# A helical minibinder against a Bacteroidia DUF4252 protein

The target, a DUF4252 domain-containing protein from Bacteroidia: MKKTLSILSLIFLFTTVVEAQTIDKFFKKYSNDDNFEYISVGKGMMKFASIFTDYSVLTDGTLETVSSLKVLKLKKESATETLSDKFTKEIEKLIEKGDFETSLEKRDKNSRTYIYKRVDKRANADVIVYSKDITGVSVVWLKGKTSQEEAERFQEEKATKGKEE

The starting minibinder, 84 residues long: SEEEIREKLKEIIERLKRLAEESGNSQAKALVEVAEENIGSNIPVLLLLSLAAAAVLFENDSELSEEIEELFKEMREVKKEMKQ

Predicted complex (target, then binder):
Amino acid sequence: MKKTLSILSLIFLFTTVVEAQTIDKFFKKYSNDDNFEYISVGKGMMKFASIFTDYSVLTDGTLETVSSLKVLKLKKESATETLSDKFTKEIEKLIEKGDFETSLEKRDKNSRTYIYKRVDKRANADVIVYSKDITGVSVVWLKGKTSQEEAERFQEEKATKGKEE
Amino acid sequence: SEEEIREKLKEIIERLKRLAEESGNSQAKALVEVAEENIGSNIPVLLLLSLAAAAVLFENDSELSEEIEELFKEMREVKKEMKQ
């Protein structure tokens, strides 16, 4: 009986860790890579910055609070076609597999910007800003909390899309 | 108007660029570059990136603090315009 409970706990933990860590694992993989500039703005500074801005307004109702902002930028001097394509494909796969909703797609002559959002049942939210131009590729990750209303809206739309497919 | 707000943010970003170059802070330079990549896109994203760049400079370069405080005030005014 005790061994059975331990096995079930390990299986549950492994499954949960794999799903929960796709964004975090992506950022951790590249944060130690000298080809990338990594910027991490923690909870304390984000709280200070909230004096000057309203995150709900900034994120079109997606985030009421922001606990973390992280940036990965491929350095211009390291931006080979091979590395840029590898990084881009991993971003796209992260988005495709992660239950993200597209919030914005903007294309200019020389650049593309995509904004993706994901909200769980506990009102935890992730916002990804993915930018590509001829000189670079960058990803911004905002982590925070949303409203209960937005969490319910997101879960309702996710359930509806699941049924249609 | 959205166009007026975008022009104000462009001016703020250009000032942040000069401050980042003056400080030599590579993270602030990278944030300014990301903001420039997004200059034609979502205004809330531009303001957030500008705020992050200013925060990095403020935390890491006390000699720039007065000018950065002025930039925080300008970004607060942009935020007020966005609510209207």

The site combined a sheet with a neighbouring helix and loop. The binder's helix 2 lay against the sheet at target Ile39, helix 3 reached from the sheet to the target's helix, and helix 4 met target Phe52 and Val57.

All structures and changes in binding were computed, not measured in the lab. Each design was made from, and compared with, the best one so far, called the working design.

## The sheet and the neighbouring helix

The first design combined Q27V, E37N and K79H, at positions that only grazed target Ile39, Lys73 and Asp54, respectively. Incorporating them did not appreciably alter predicted affinity, and they were not kept. Asn37 rested on target Lys73 and His79 on target Val57, while Val27 had no lasting partner. These small shifts may have offset one another.

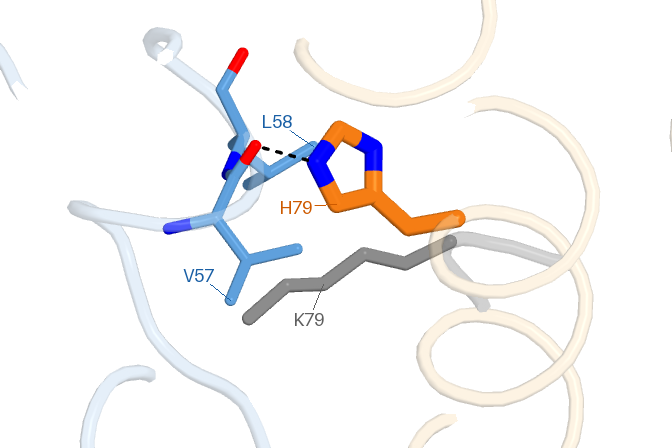
K79H near target Val57 and Leu58, with the old binder overlaid on the new pose; the old side chain is gray, the new one orange and the target's residues blue. Here and below, any dashes link polar atoms that lie close in one sampled model; some don't hold up in repeat predictions, and the text doesn't count them.

Next came Q27N and L47Y, where Gln27 had brushed target Ile39 and Leu47 had leaned on target Leu58. Predicted affinity was neither gained nor lost, so the starting design stayed. Tyr47 kept that contact and hydrogen-bonded to the backbone of target Phe52, while Asn27 met target Ile39. The new bond may only have repaid the cost of displacing water.

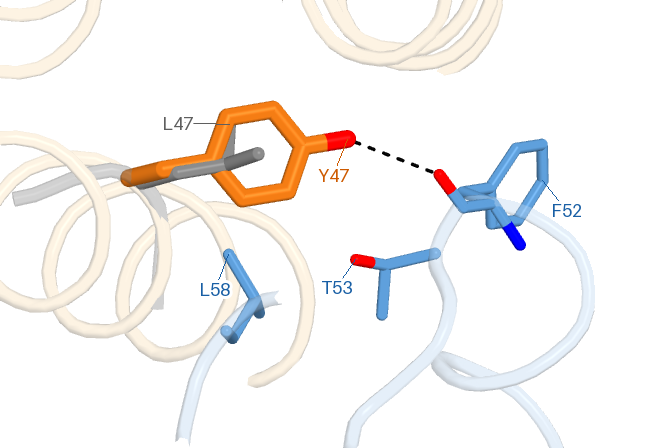
L47Y beside target Phe52, Thr53 and Leu58.

Q27M and F72L replaced the same glutamine and a ring lying against target Phe52. The model suggested that they left affinity lower, and both were dropped. The variant could not be placed reliably on the target, so no contacts explained the loss.

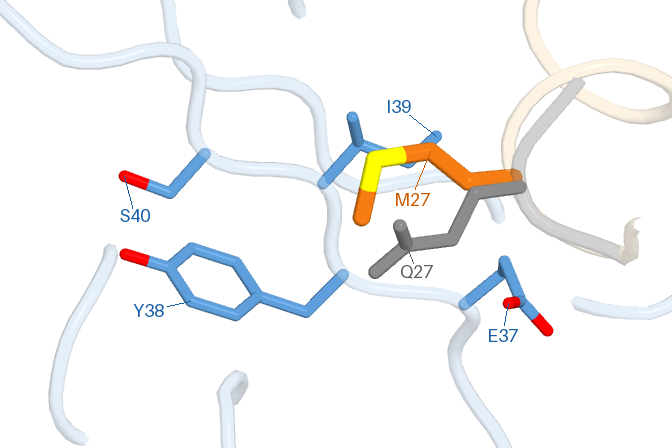
Q27M, overlaid on the earlier design's pose, near target Glu37, Tyr38, Ile39 and Ser40.

A30L, L48I and E59K arrived together. Ala30 had touched target Ile39, Leu48 target Tyr55, Leu58, Leu69 and Leu142, and Glu59 target Met45. Swapped in, they greatly boosted predicted binding, and this became the working design. Leu30 stayed on target Ile39, Ile48 kept target Leu58 and Leu142, and both Lys59 and binder Ala55 gained target Phe48. A better nonpolar fit was plausible, but no single edit could take the credit.

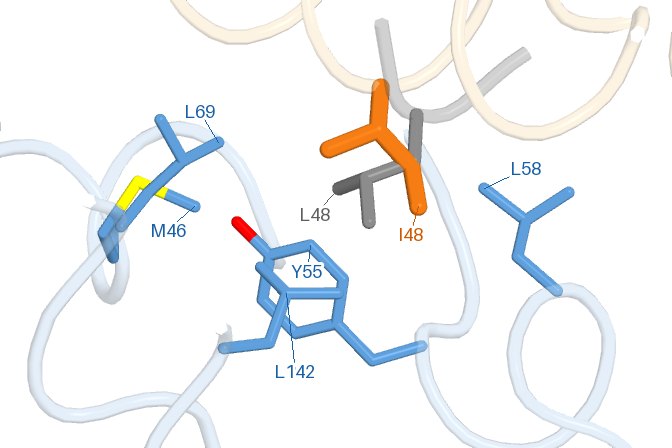
L48I among target Met46, Tyr55, Leu58, Leu69 and Leu142.

## Helix 2 and its loop across the sheet

E37M and R76K changed a glutamate now resting on target Lys73 and an arginine skimming target Phe52. For this variant, binding was expected to be stronger, and both edits were carried forward. Met37 spread across target Lys73, Ser131, Asp133, Val137 and Ser138, while Lys76 remained marginal. The flexible, uncharged methionine seemed the likelier contributor, though it was never tried alone.

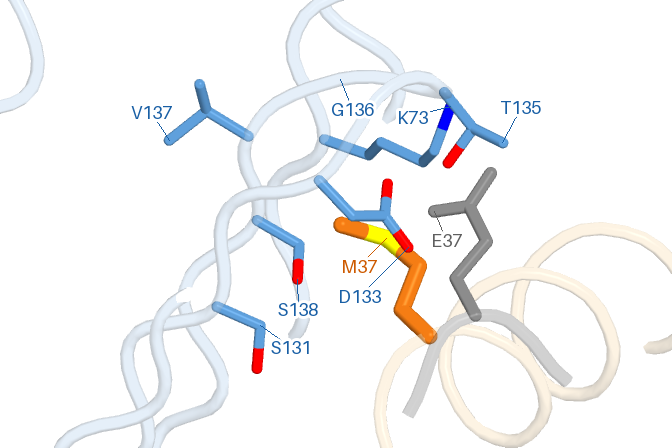
E37M among target Lys73, Ser131, Asp133, Val137 and Ser138, with the old binder overlaid on the new pose.

L30I, V34I and F72A followed. Leu30 had spanned target Glu37, Tyr38, Ile39, Val71 and Lys73; Val34 had touched target Val71 and Ser138, and Phe72 target Phe48 and Phe52. Modelled association was disfavored relative to the working design, which was retained. Ile30 lost target Tyr38 and Val71, Ile34 lost target Val71, and Ala72 lost target Phe52. Any of these gaps could have mattered.

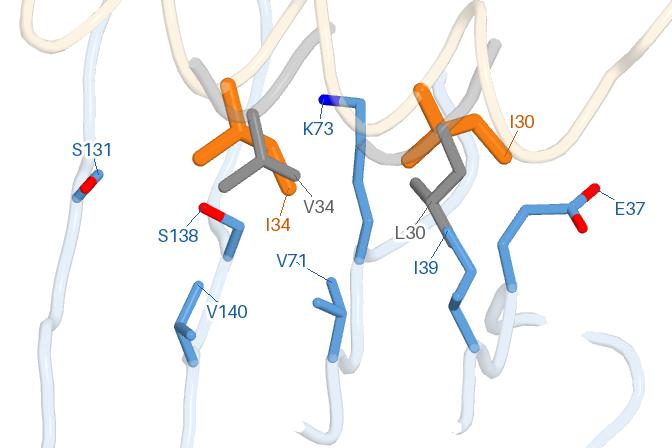
L30I and V34I over target Ile39, Val71, Lys73 and Ser138.

L31I and M82H altered a leucine on target Ile39 and a methionine just reaching target Val57. Incorporating them reduced predicted affinity, and they were set aside. Ile31 only skimmed target Ile39 and Val41, and His82 held no contact. Isoleucine branches closer to the backbone than leucine, which may have loosened the fit.

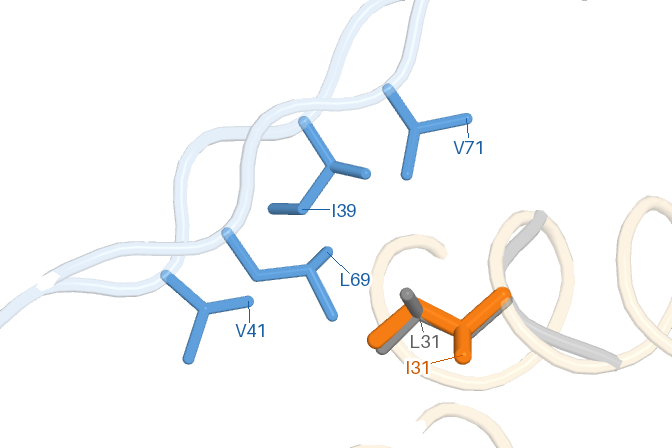
L31I near target Ile39, Val41, Leu69 and Val71.

E33L and M37Y replaced the broadly packed methionine and a glutamate that formed a salt bridge with target Lys73 while lying near the like-charged target Glu37. As a result, much predicted affinity was lost, and neither was kept. Leu33 found no stable partner. Tyr37 hydrogen-bonded to target Asp133 and the backbone of target Gly136 and Val137, but the binder's loop lost target Lys106, Thr113 and Ile115. Accommodating the rigid ring may have displaced that loop.

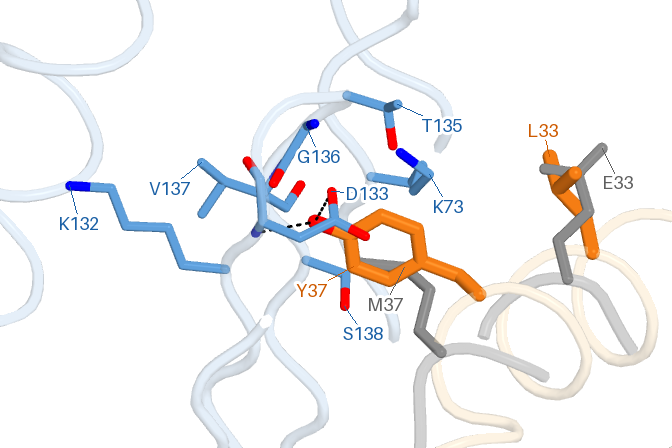
M37Y and E33L near target Lys73, Asp133, Gly136, Val137 and Ser138.

Q27W and N42Y put aromatic rings at positions touching target Ile39 and Ile115, respectively. They appeared to leave computed affinity lower and were discarded. Both contacts survived, and Tyr42 added target Leu104, so the contacts did not explain the decline.

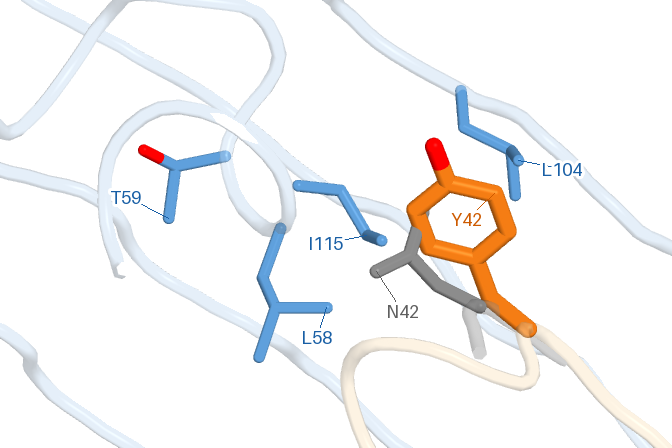
N42Y beside target Leu58, Thr59, Leu104 and Ile115.

E33D shortened the acid lying near target Glu37 and Lys73, while N60E changed a residue with no regular target partner. Swapped into the working design, the pair boosted predicted binding and was adopted. Neither new residue held a target contact. Relief of repulsion from target Glu37 may have outweighed the lost salt bridge, although an indirect effect of binder Glu60 remained possible.

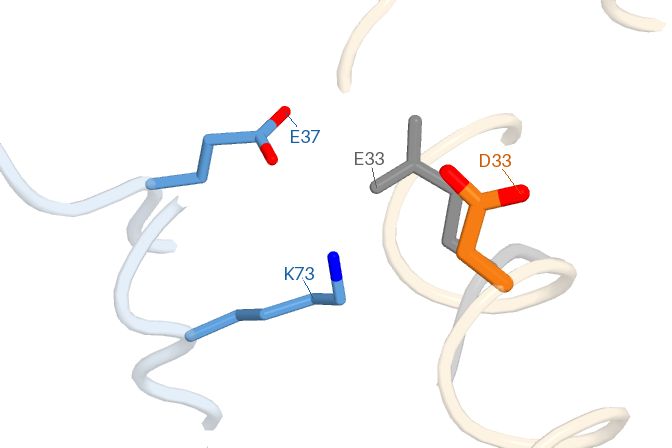
E33D near target Glu37 and Lys73.

## Helix 4 and the contacts on the sheet

Q27R and K76R changed the residue on target Ile39 and the lysine now lying against target Phe52 and Thr53. Binding was expected to be on par with the working design's, and nothing was carried forward. Arg27 stayed on target Ile39, and Arg76 hydrogen-bonded to the backbone of target Phe52. That bond perhaps merely replaced the lysine's packing there.

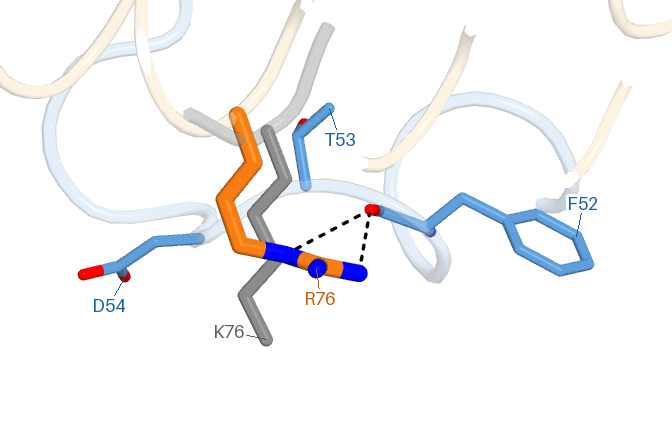
K76R beside target Phe52, Thr53 and Asp54.

N42D and F72L edited an asparagine on target Ile115 and the ring on target Ala49 and Phe52. For this binder, modelled association roughly matched the working design, which stayed. Asp42 kept its contact, while Leu72 only brushed target Ala49. The ring thus seemed dispensable here, although F72L had earlier been part of a predicted loss in a different setting.

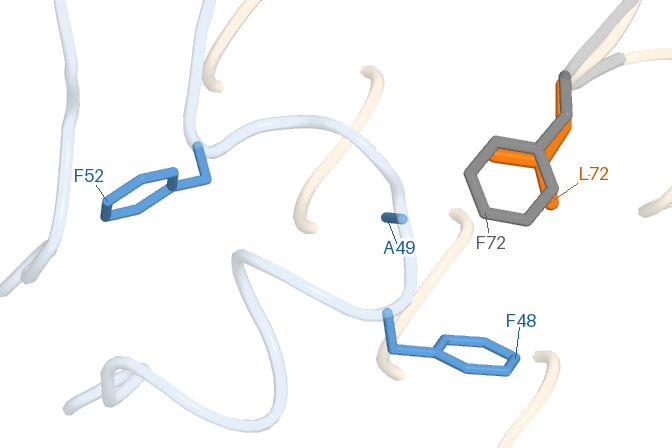
F72L facing target Phe48, Ala49 and Phe52.

V34Q and K76Q replaced a valine on target Val71, Lys73 and Ser138 and the lysine on target Phe52 and Thr53. Incorporating them sharply reduced predicted affinity, so both were dropped. Gln34 hydrogen-bonded to target Ser138 and Gln76 to the backbone of target Phe52, while binder Met37 lost target Val137. Since Gln76 kept its packing, the likelier cost was pressing a polar amide against target Val71 and Val140.

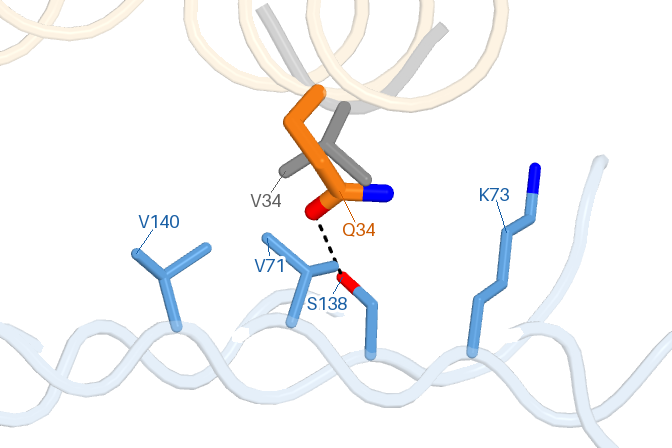
V34Q among target Val71, Lys73, Ser138 and Val140.

S65K changed a serine with no lasting target contact, and K76R again replaced the lysine on target Phe52 and Thr53. Predicted affinity was essentially neither gained nor lost, leaving the working design unchanged. Lys65 found no partner, and Arg76 repeated its bond to the backbone of target Phe52. Lysine and arginine looked interchangeable at binder position 76.

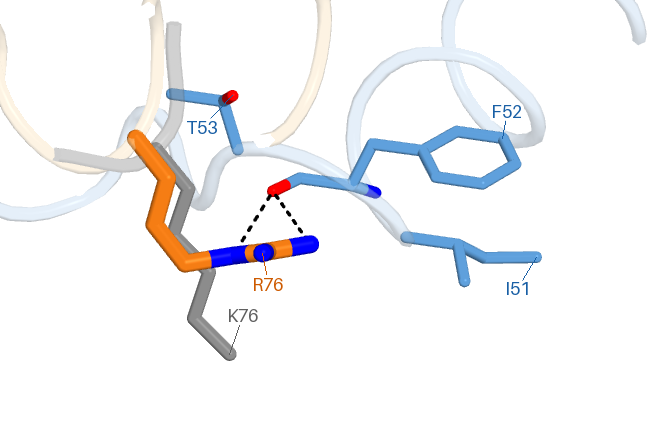
K76R near target Ile51, Phe52 and Thr53.

## The nonpolar faces of helices 3 and 2

Q27A and L49G trimmed a glutamine on target Ile39 and a leucine on target Leu69 and Val140. They appeared to leave computed affinity far lower and were not kept. Ala27 still met target Ile39, but Gly49 held no contact, and binder Ile48 lost target Val66. Glycine probably left a cavity and may also have destabilized helix 3.

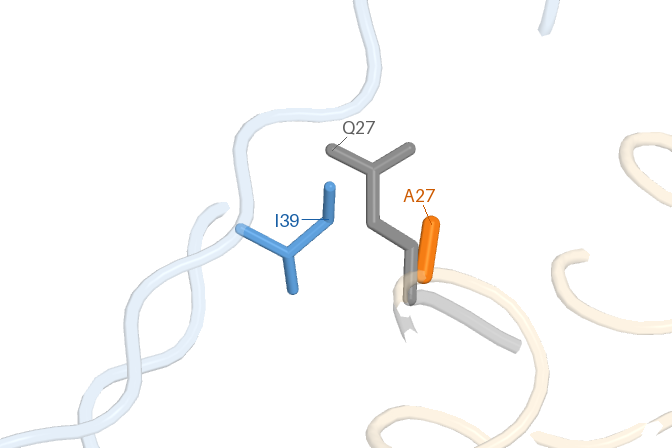
Q27A beside target Ile39.

P44Q and I48W replaced a proline on target Leu58 and Thr59 and an isoleucine on target Leu58, Val66 and Leu142. Swapped in, they impaired predicted binding and were set aside. Gln44 hydrogen-bonded to target Thr62 and Trp48 reached target Met46 and Thr65, but neither retained target Leu58. Losing that hold on the target's loop may have outweighed the additions.

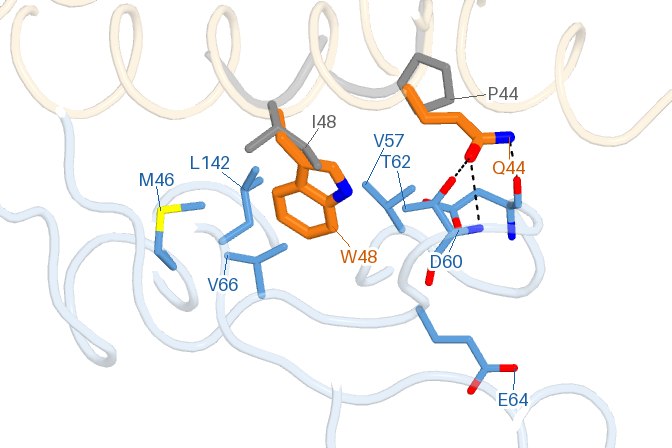
I48W and P44Q near target Met46, Thr62, Val66 and Leu142.

Q27W returned alongside L51S, at positions touching target Ile39 and target Thr53 and Tyr55, respectively. Binding was expected to be weaker, so the working design stood. Trp27 remained on target Ile39, whereas Ser51 merely grazed target Ala49 and Thr53. Serine was probably too small to fill the space, though tryptophan, present in an earlier predicted loss, could also have contributed.

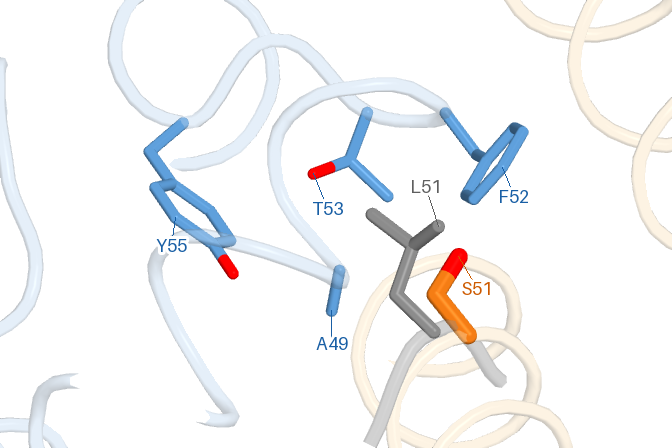
L51S near target Ala49, Phe52, Thr53 and Tyr55.

L30Q and L31V changed two leucines on target Ile39, the first also covering target Glu37, Tyr38, Val71 and Lys73. For this binder, modelled association was strongly disfavored, and the edits were dropped. Each new residue touched only target Ile39, and binder Val34 and Met37 also shed contacts. Losing the broad nonpolar cover of binder Leu30 was a likely cause.

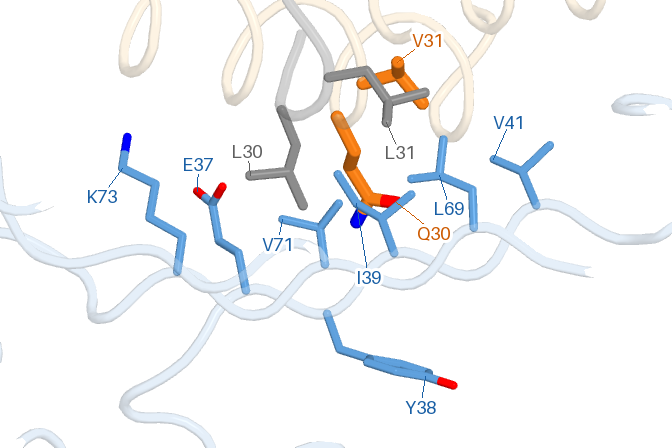
L30Q and L31V over target Glu37, Tyr38, Ile39, Val71 and Lys73.

## The interface as a whole

The best design overall carried A30L, E33D, E37M, L48I, E59K, N60E and R76K. Its interface was modelled with confidence, and its predicted binding far exceeded that of the start.

Its sequence: SEEEIREKLKEIIERLKRLAEESGNSQAKLLVDVAEMNIGSNIPVLLILSLAAAAVLFKEDSELSEEIEELFKEMKEVKKEMKQ

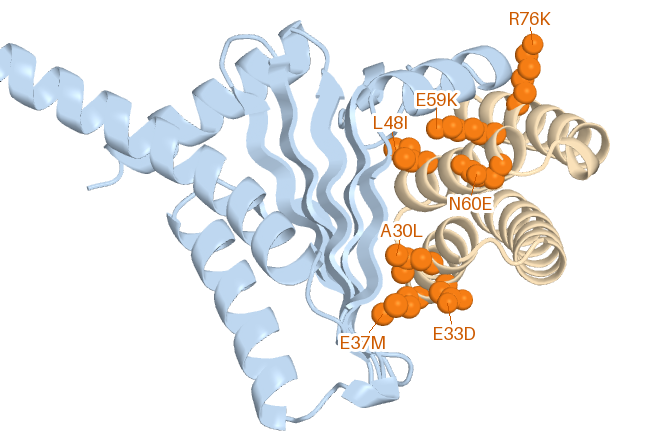
The whole final complex, with the target pale blue, the binder pale orange and side chains that differ from the start as orange spheres.

Because edits always came in groups, the preferences at single positions remained inferences. On helix 2, the predictions favored nonpolar side chains of particular shapes: Leu30 and Leu31 over target Ile39, Val34 on target Val71, and flexible Met37 beside target Lys73 and Ser138. On helix 3, they favored Pro44 and Ile48 against target Leu58, Leu49 on target Leu69 and Val140, and Leu51 on target Thr53 and Tyr55.

Elsewhere the predictions allowed more latitude. Binder position 27 tolerated valine, asparagine or arginine, 76 took either lysine or arginine, and 33 did well with a short acid that stayed clear of target Glu37. They disfavored polar or much smaller residues in the nonpolar faces, and designs with large rings at binder positions 27, 37, 42 or 48. New hydrogen bonds did not rescue designs in which that central packing had been disturbed.